Scientist: The target is a DUF6876 domain-containing protein from Acetobacteraceae.

Target sequence: MSIENITQANLSQFTGTVNYTRFMGNLLLTDGVMFLVKNRAGWILDIIVSVRCLPSIKAEEKEFWTLKVDLEAHTAVITATDGDKGDGPIQLYRQVINYTDFPLKELKLYVIEEGPYKVVMLNSEW

Starting minibinder: MNKRERVLDRAAKELAKYFKKKGGKENASYEDMGKILMKIAKELGIKKPEELVQFMDEAFDRFRLQ

A model of the two together, with the target as the first chain:
């Protein structure tokens, strides 16, 4: 599979999910997120897993993840926030990515608590 | 192979051992994975949270792509 298969047209087709796929620990991945993993963007999920291994992040019921890519420089910044609980969004994590061939300027993911699981989904799948 | 690569290779192997013990990676706890990886990251002098996350995601990537 090729990272070039990650296009806005292809991602826009994921408006909900039929399947949930188990990942590391209690993460469940939607069909849209599995599309990312299958097309060489699984490293995004590795970051999300690694952050969960830090004690400070486990408490949030909802996480709002944004990958912003500079397509000319092939660099990116990925951030996670708790959304806006009334005092503006609080940053939970931020990482500079020194190189990526990710082909879109922006990707938004949610990590949402569902009982004993956390579901990782595209913003279009919520 | 440089020191970072040797340490990452061992981190991926230690994760694999842990997952086998648990009966699969989906049965792993984030606390246990964090303890395993943070102990190994100390061999490289990694202290900053961003560098620790980068080490851990490289270890997970190495495990996943083997």
């Amino acid at each position: 599979m090729s990272i070039e298969n990650i296009t806005q047209a292809n991602l826009s087709q994921f408006t909900g999910t039929v399947n949930y796929t188990r990942f590391m620990g209690n993460l469940l991945l939607t069909d849209g997120v599995m599309f990312l993993v299958k097309n060489r963007a699984g490293w995004i999920l590795d970051i999300i897993v690694s952050v969960r291994c830090l004690p400070s992040i486990k408490a949030e019921e909802k996480e709002f993840w944004t990958l912003k890519v500079d397509l000319e420089a092939h660099t990116a910044v990925i951030t996670a926030t708790d959304g806006d609980k009334g005092d503006g969004p609080i940053q939970l994590y931020r990482q500079v990515i020194n190189y990526t061939d990710f082909p879109l300027k922006e990707l938004k993911l949610y990590v949402i608590e569902e009982g004993p699981y956390k579901v990782v989904m595209l913003n279009s799948e919520w | 192979m440089n020191k970072r690569e040797r340490v990452l290779d061992r981190a991926a192997k230690e994760l694999a051992k842990y997952f086998k013990k648990k009966g699969g990676k989906e049965n792993a706890s984030y606390e246990d994975m964090g303890k395993i990886l943070m102990k190994i990251a100390k061999e490289l002098g990694i202290k900053k949270p961003e560098e620790l996350v980068q080490f851990m995601d490289e270890a997970f990537d190495r495990f996943r792509l083997q």

All structures and effects on binding here are computed predictions, presumably reasonable but not measured.

The first mutant is Y30A/Q54S. Binder Y30, in helix 2, lies against target M24, G25, R52 and C53 and hydrogen-bonds to M24 and N26, while binder Q54, in helix 3, touches target Q95. What happens?

Colleague: The modelled interaction gets much weaker, with no reliable placement of the binder. Losing the ring's broad contact may be responsible, but the two replacements aren't separated here.

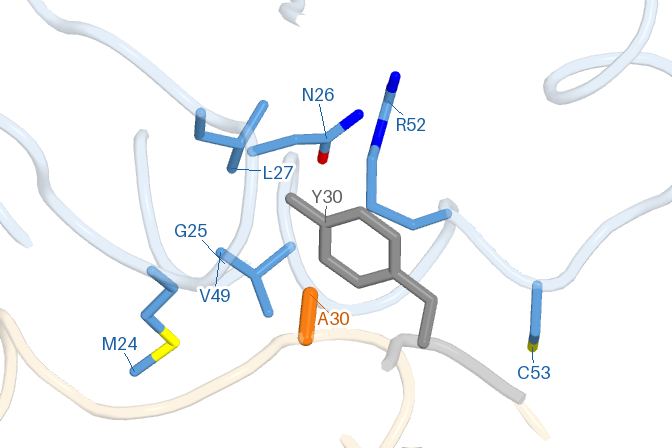
Y30A beside target M24, N26, R52 and C53, with the old side chain gray, the new one orange and target residues blue. These views use one predicted model apiece and draw its polar contacts as dashes; the description keeps to bonds found in a majority of the models.

Scientist: What about R64L? This helix 3 arginine touches target G42 and forms a salt bridge with D46.

Colleague: That greatly weakens the modelled interaction and leaves the binding position uncertain. Leucine cannot pair with the target's aspartate, so the positive charge probably matters.

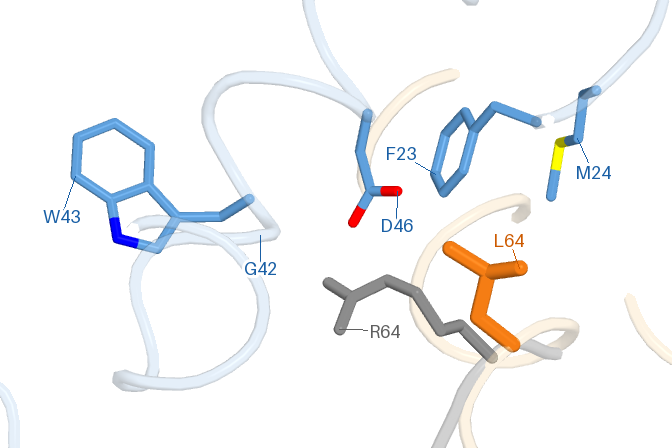
R64L, laid onto the earlier pose, near target G42 and D46.

Scientist: And Y30M alone, replacing the ring that spans the target's M24 to N26 stretch, R52 and C53?

Colleague: The modelled interaction is far weaker, and no dependable arrangement emerges. Flexible methionine presumably replaces neither the ring's shape nor its hydrogen bonds.

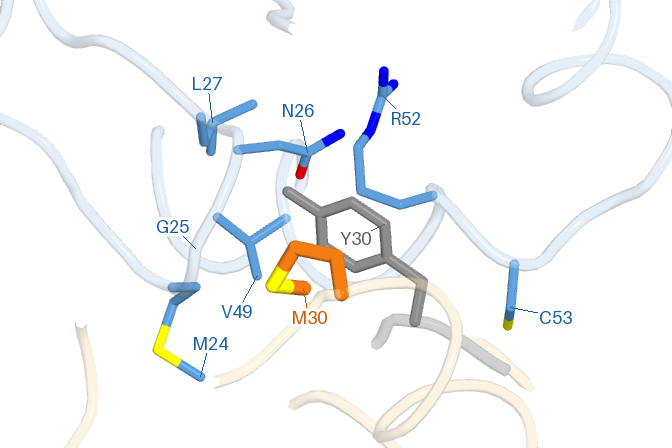
Y30M among target M24, N26, R52 and C53.

Scientist: Y30T exchanges that same ring for a small side chain with a hydroxyl. How does it fare?

Colleague: Again the modelled interaction gets much weaker. Threonine still touches target R52 and C53 but loses M24 through N26, probably because it is too short.

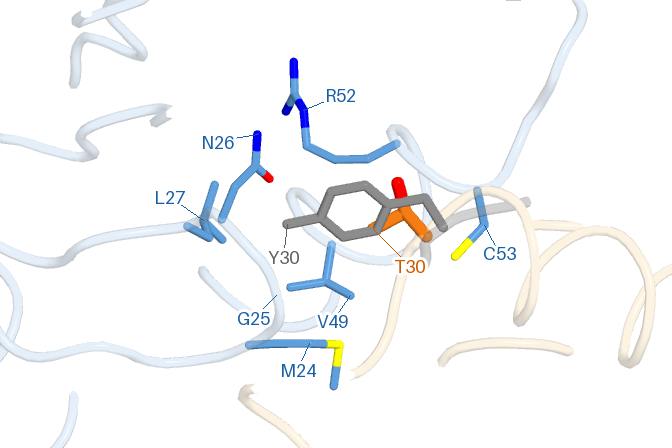
Y30T with target M24, G25, N26, R52 and C53.

Scientist: Still on the starting design, what does D57A do? This helix 3 aspartate rests against target D46 and I47, and its backbone hydrogen-bonds to S50.

Colleague: The modelled interaction gets much stronger, making this mutant the running best. Alanine keeps all those contacts, so the likely benefit is removing a negative charge beside target D46. The binder's loop also adjusts, with its A28 meeting target M24 and G25.

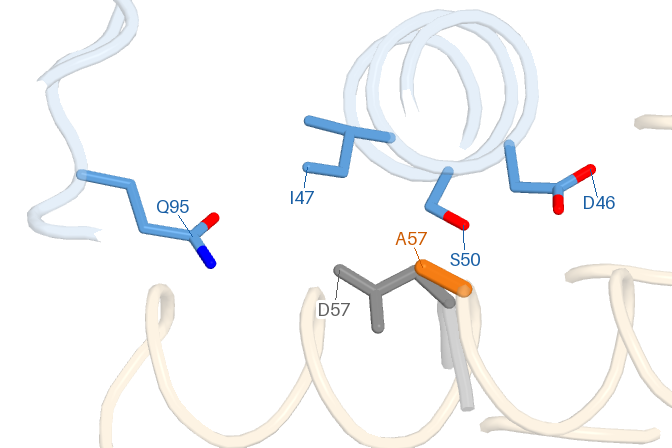
D57A next to target D46, I47 and S50.

Scientist: Suppose that alanine, against target D46, I47 and S50, becomes isoleucine in A57I.

Colleague: Then the modelled interaction weakens sharply. Isoleucine touches target D46 and I47, but the hydrogen bond to S50 goes, and binder F60 loses target D46 and V49. The branched side chain may wedge the helices apart.

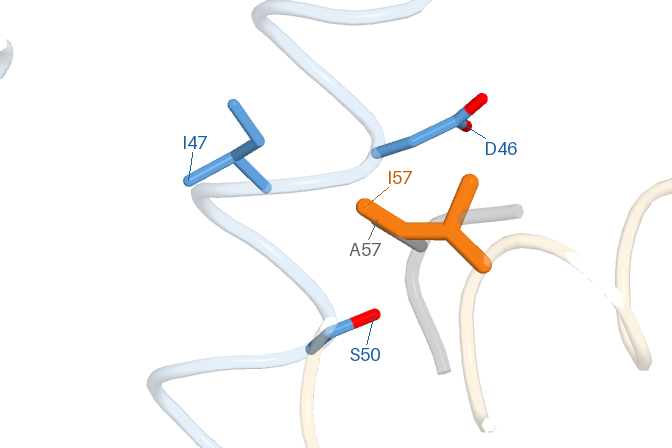
A57I facing target D46, I47 and S50.

Scientist: Next is K25P, in the binder's loop. The lysine touches target R22 and shares a backbone hydrogen bond with target G25.

Colleague: This strengthens the modelled interaction, so K25P joins D57A in the running best. Proline keeps the bond and sits against target M24, while the backbone of binder E26 bonds to target R22. Proline's rigidity may hold the loop in a suitable shape.

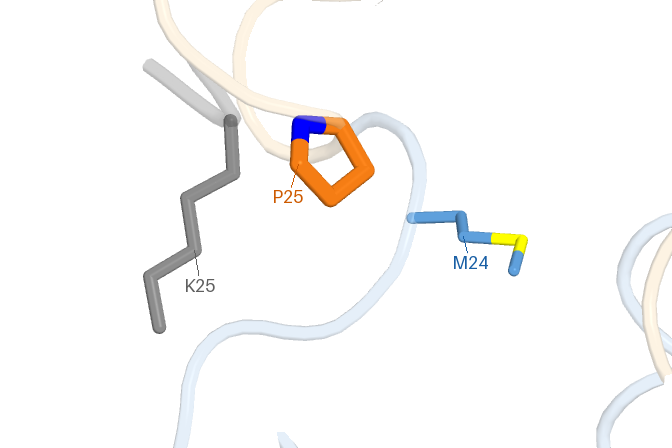
K25P near target M24, with the old binder laid onto the new pose.

Scientist: How about E26W/A57K? Binder E26 touches and bonds to target R22, and binder A57 faces target D46, I47 and S50.

Colleague: The pair gives a much weaker modelled interaction. Tryptophan touches target R22 without the backbone bond. Lysine keeps alanine's contacts and adds target W43, but binder R64 loses target F23 and M24. Crowding at binder position 57 would fit, though either replacement could be responsible.

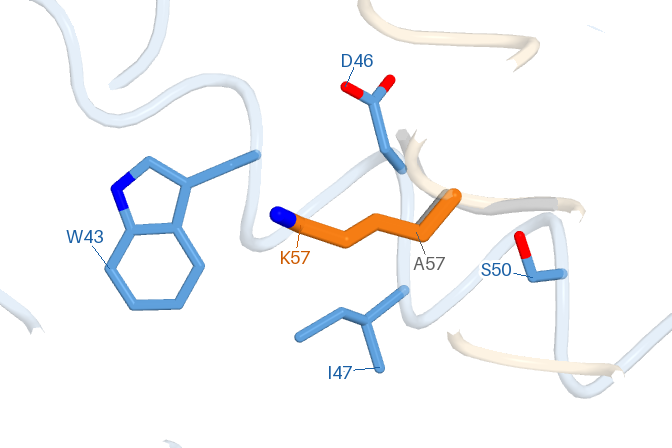
A57K beside target W43, D46, I47 and S50.

Scientist: Binder M56, in helix 3, lies on target S50, C53 and L54. What comes of M56Y?

Colleague: The modelled interaction stays about the same, and methionine is retained. Tyrosine keeps target S50 and C53 but loses L54, suggesting that this contact is dispensable.

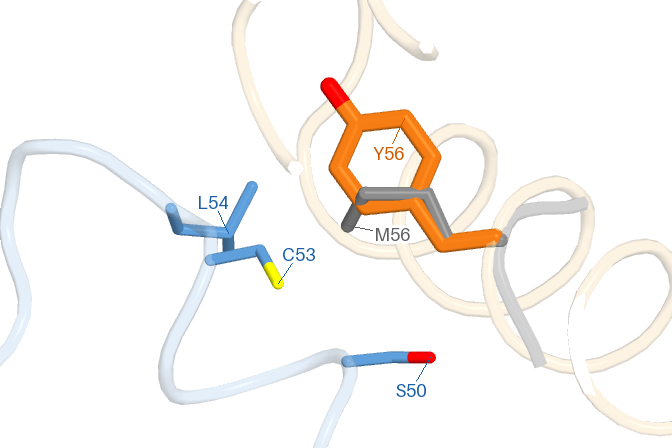
M56Y with target S50, C53 and L54.

Scientist: Now Y30L/D61R. Binder Y30 currently touches target G25, N26, R52 and C53, with hydrogen bonds to N26. Binder D61, in helix 3, sits near the like charge of target D46.

Colleague: The modelled interaction gets stronger, and both replacements enter the running best. Leucine keeps only target R52 and C53, and arginine just grazes D46. Since the other Y30 mutants fare badly, relief of charge repulsion is a plausible cause. Leucine might also suit the site, however, and neither replacement appears alone.

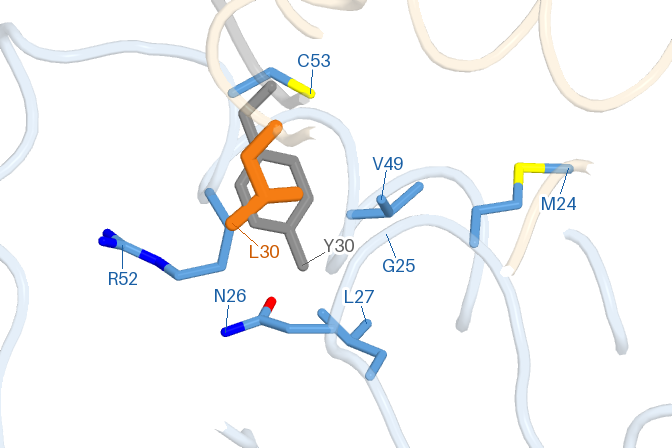
Y30L among target G25, N26, R52 and C53.

Scientist: What of F63Y, where the binder's helix 3 ring rests on target M24?

Colleague: There is little change in the modelled interaction, so F63 stays. Tyrosine makes the same contact, and its hydroxyl apparently adds nothing.

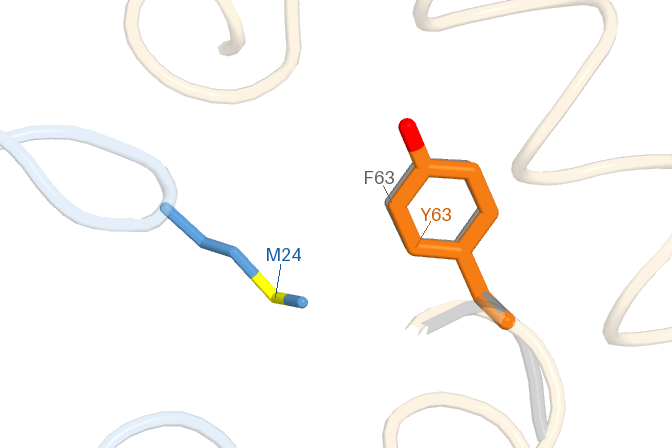
F63Y beside target M24.

Scientist: And E50V? This helix 3 glutamate only skims target Y93 and R94.

Colleague: The modelled interaction holds steady, and the running best stands. Valine picks up target Q95, perhaps too peripheral a contact to matter.

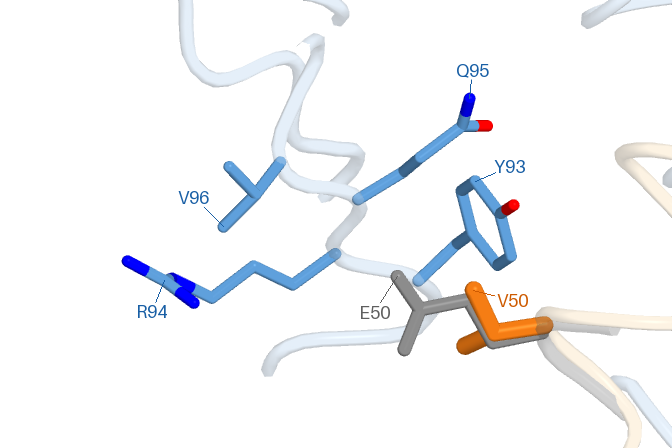
E50V near target Y93, R94 and Q95.

Scientist: V53I enlarges a binder valine nestled against target V51, L54 and Y93. What follows?

Colleague: An essentially unchanged modelled interaction, so valine remains. Isoleucine adds target S50, but binder M38, L52 and M56 lose target L54. The gains and losses may cancel.

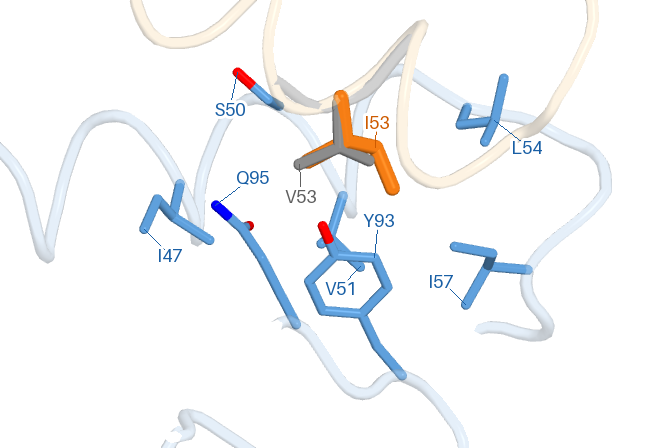
V53I among target S50, V51, L54 and Y93.

Scientist: Binder F60 reaches target M24, D46, V49, S50 and C53. How does F60I do?

Colleague: The modelled interaction is about as strong as before, and F60 is kept. Isoleucine holds target M24, D46 and V49 while giving up S50 and C53, so a smaller hydrophobic group seems sufficient.

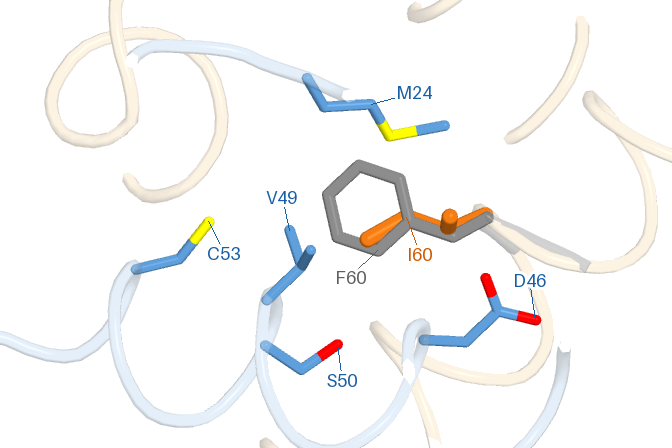
F60I with target M24, D46, V49, S50 and C53.

Scientist: What if E50D shortens the binder glutamate that brushes target Y93 and R94?

Colleague: It makes no real difference to the modelled interaction and isn't carried forward. Aspartate meets those residues just as lightly, consistent with a position on the rim.

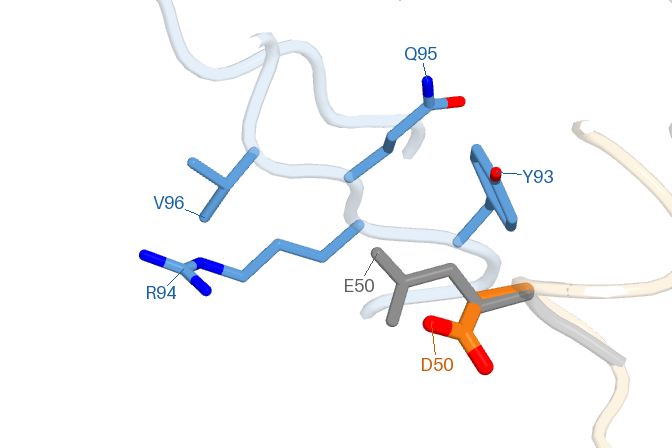
E50D near target Y93, R94 and Q95.

Scientist: And Q54T, at the binder glutamine lying against target Q95?

Colleague: The modelled interaction comes out level, so glutamine stays. Threonine hydrogen-bonds to target Q95, but such a bond may gain little over bonding to water.

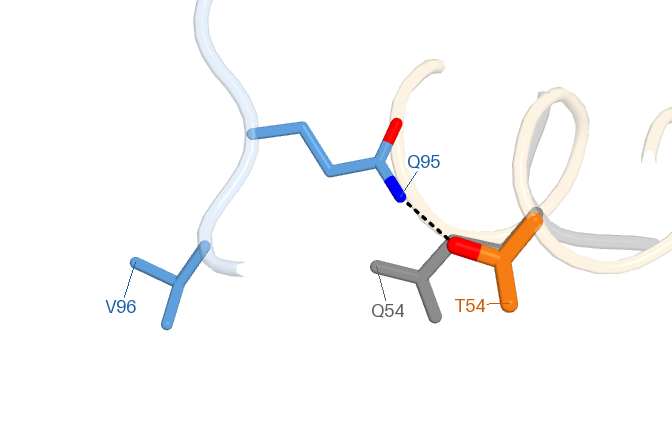
Q54T beside target Q95 and V96.

Scientist: Consider F19M/A57P. Binder F19, in helix 1, hardly reaches target M24, while binder A57 touches target D46 and I47 and bonds to S50.

Colleague: The modelled interaction becomes far weaker. Methionine finds no lasting contact, and proline touches target I47 and S50 without the hydrogen bond. The binder's loop also loses its bonds to target R22 and G25. Proline may distort helix 3, although its effect isn't isolated.

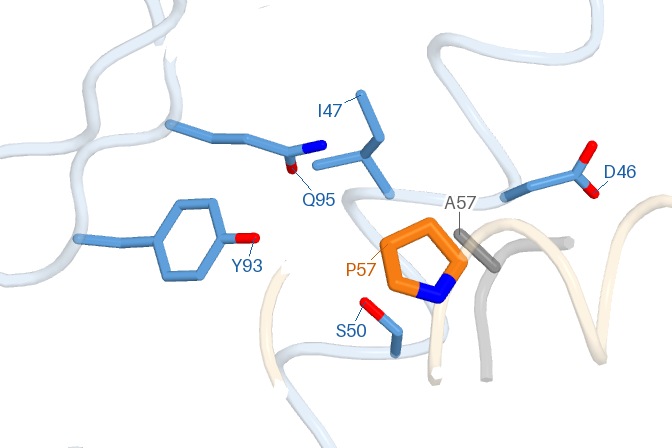
A57P facing target D46, I47 and S50.

Scientist: F60Y adds a hydroxyl to the binder ring lying on target M24, D46, V49, S50 and C53. What does that do?

Colleague: It weakens the modelled interaction. Tyrosine bonds to the backbone of target F23 and touches F23, M24 and D46, but leaves V49, S50 and C53. Satisfying the hydroxyl may pull the ring out of its hydrophobic seat.

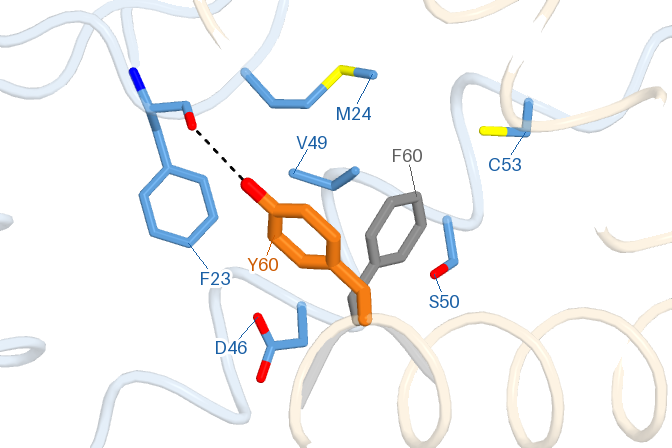
F60Y among target F23, M24, D46, V49, S50 and C53.

Scientist: Which design is best overall?

Colleague: The K25P/Y30L/D57A/D61R mutant, which has a confidently predicted interface and a much stronger modelled interaction than the start.

Its sequence: MNKRERVLDRAAKELAKYFKKKGGPENASLEDMGKILMKIAKELGIKKPEELVQFMAEAFRRFRLQ

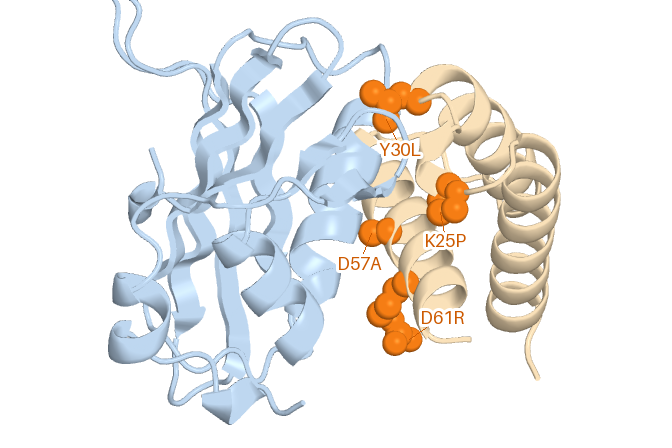
The final complex, with the target pale blue, the binder pale orange and the K25P/Y30L/D57A/D61R side chains as orange spheres.

Scientist: So what does this target want from a binder?

Colleague: The predictions favor a largely hydrophobic face on helix 3, with binder V53, M56, F60 and F63 covering target M24 and the stretch from V49 to L54. Binder position 60 accepts phenylalanine or isoleucine better than tyrosine. Near target D46, they favor a small, neutral alanine at binder position 57, the R64 salt bridge, and possibly the removal of the acid at 61.

In the binder's loop, they favor proline at 25, with loop backbone bonds to target R22 and G25. Binder position 30 covers target R52 and C53 best as tyrosine, or as leucine when accompanied by D61R. The single replacements at binder positions 50, 53, 54, 56 and 63 make little predicted difference.

On the binder, the predictions argue against methionine or threonine at 30, leucine at 64, and aspartate or isoleucine at 57. Alanine at 30 and lysine or proline at 57 are also suspect, though they appear only in double mutants.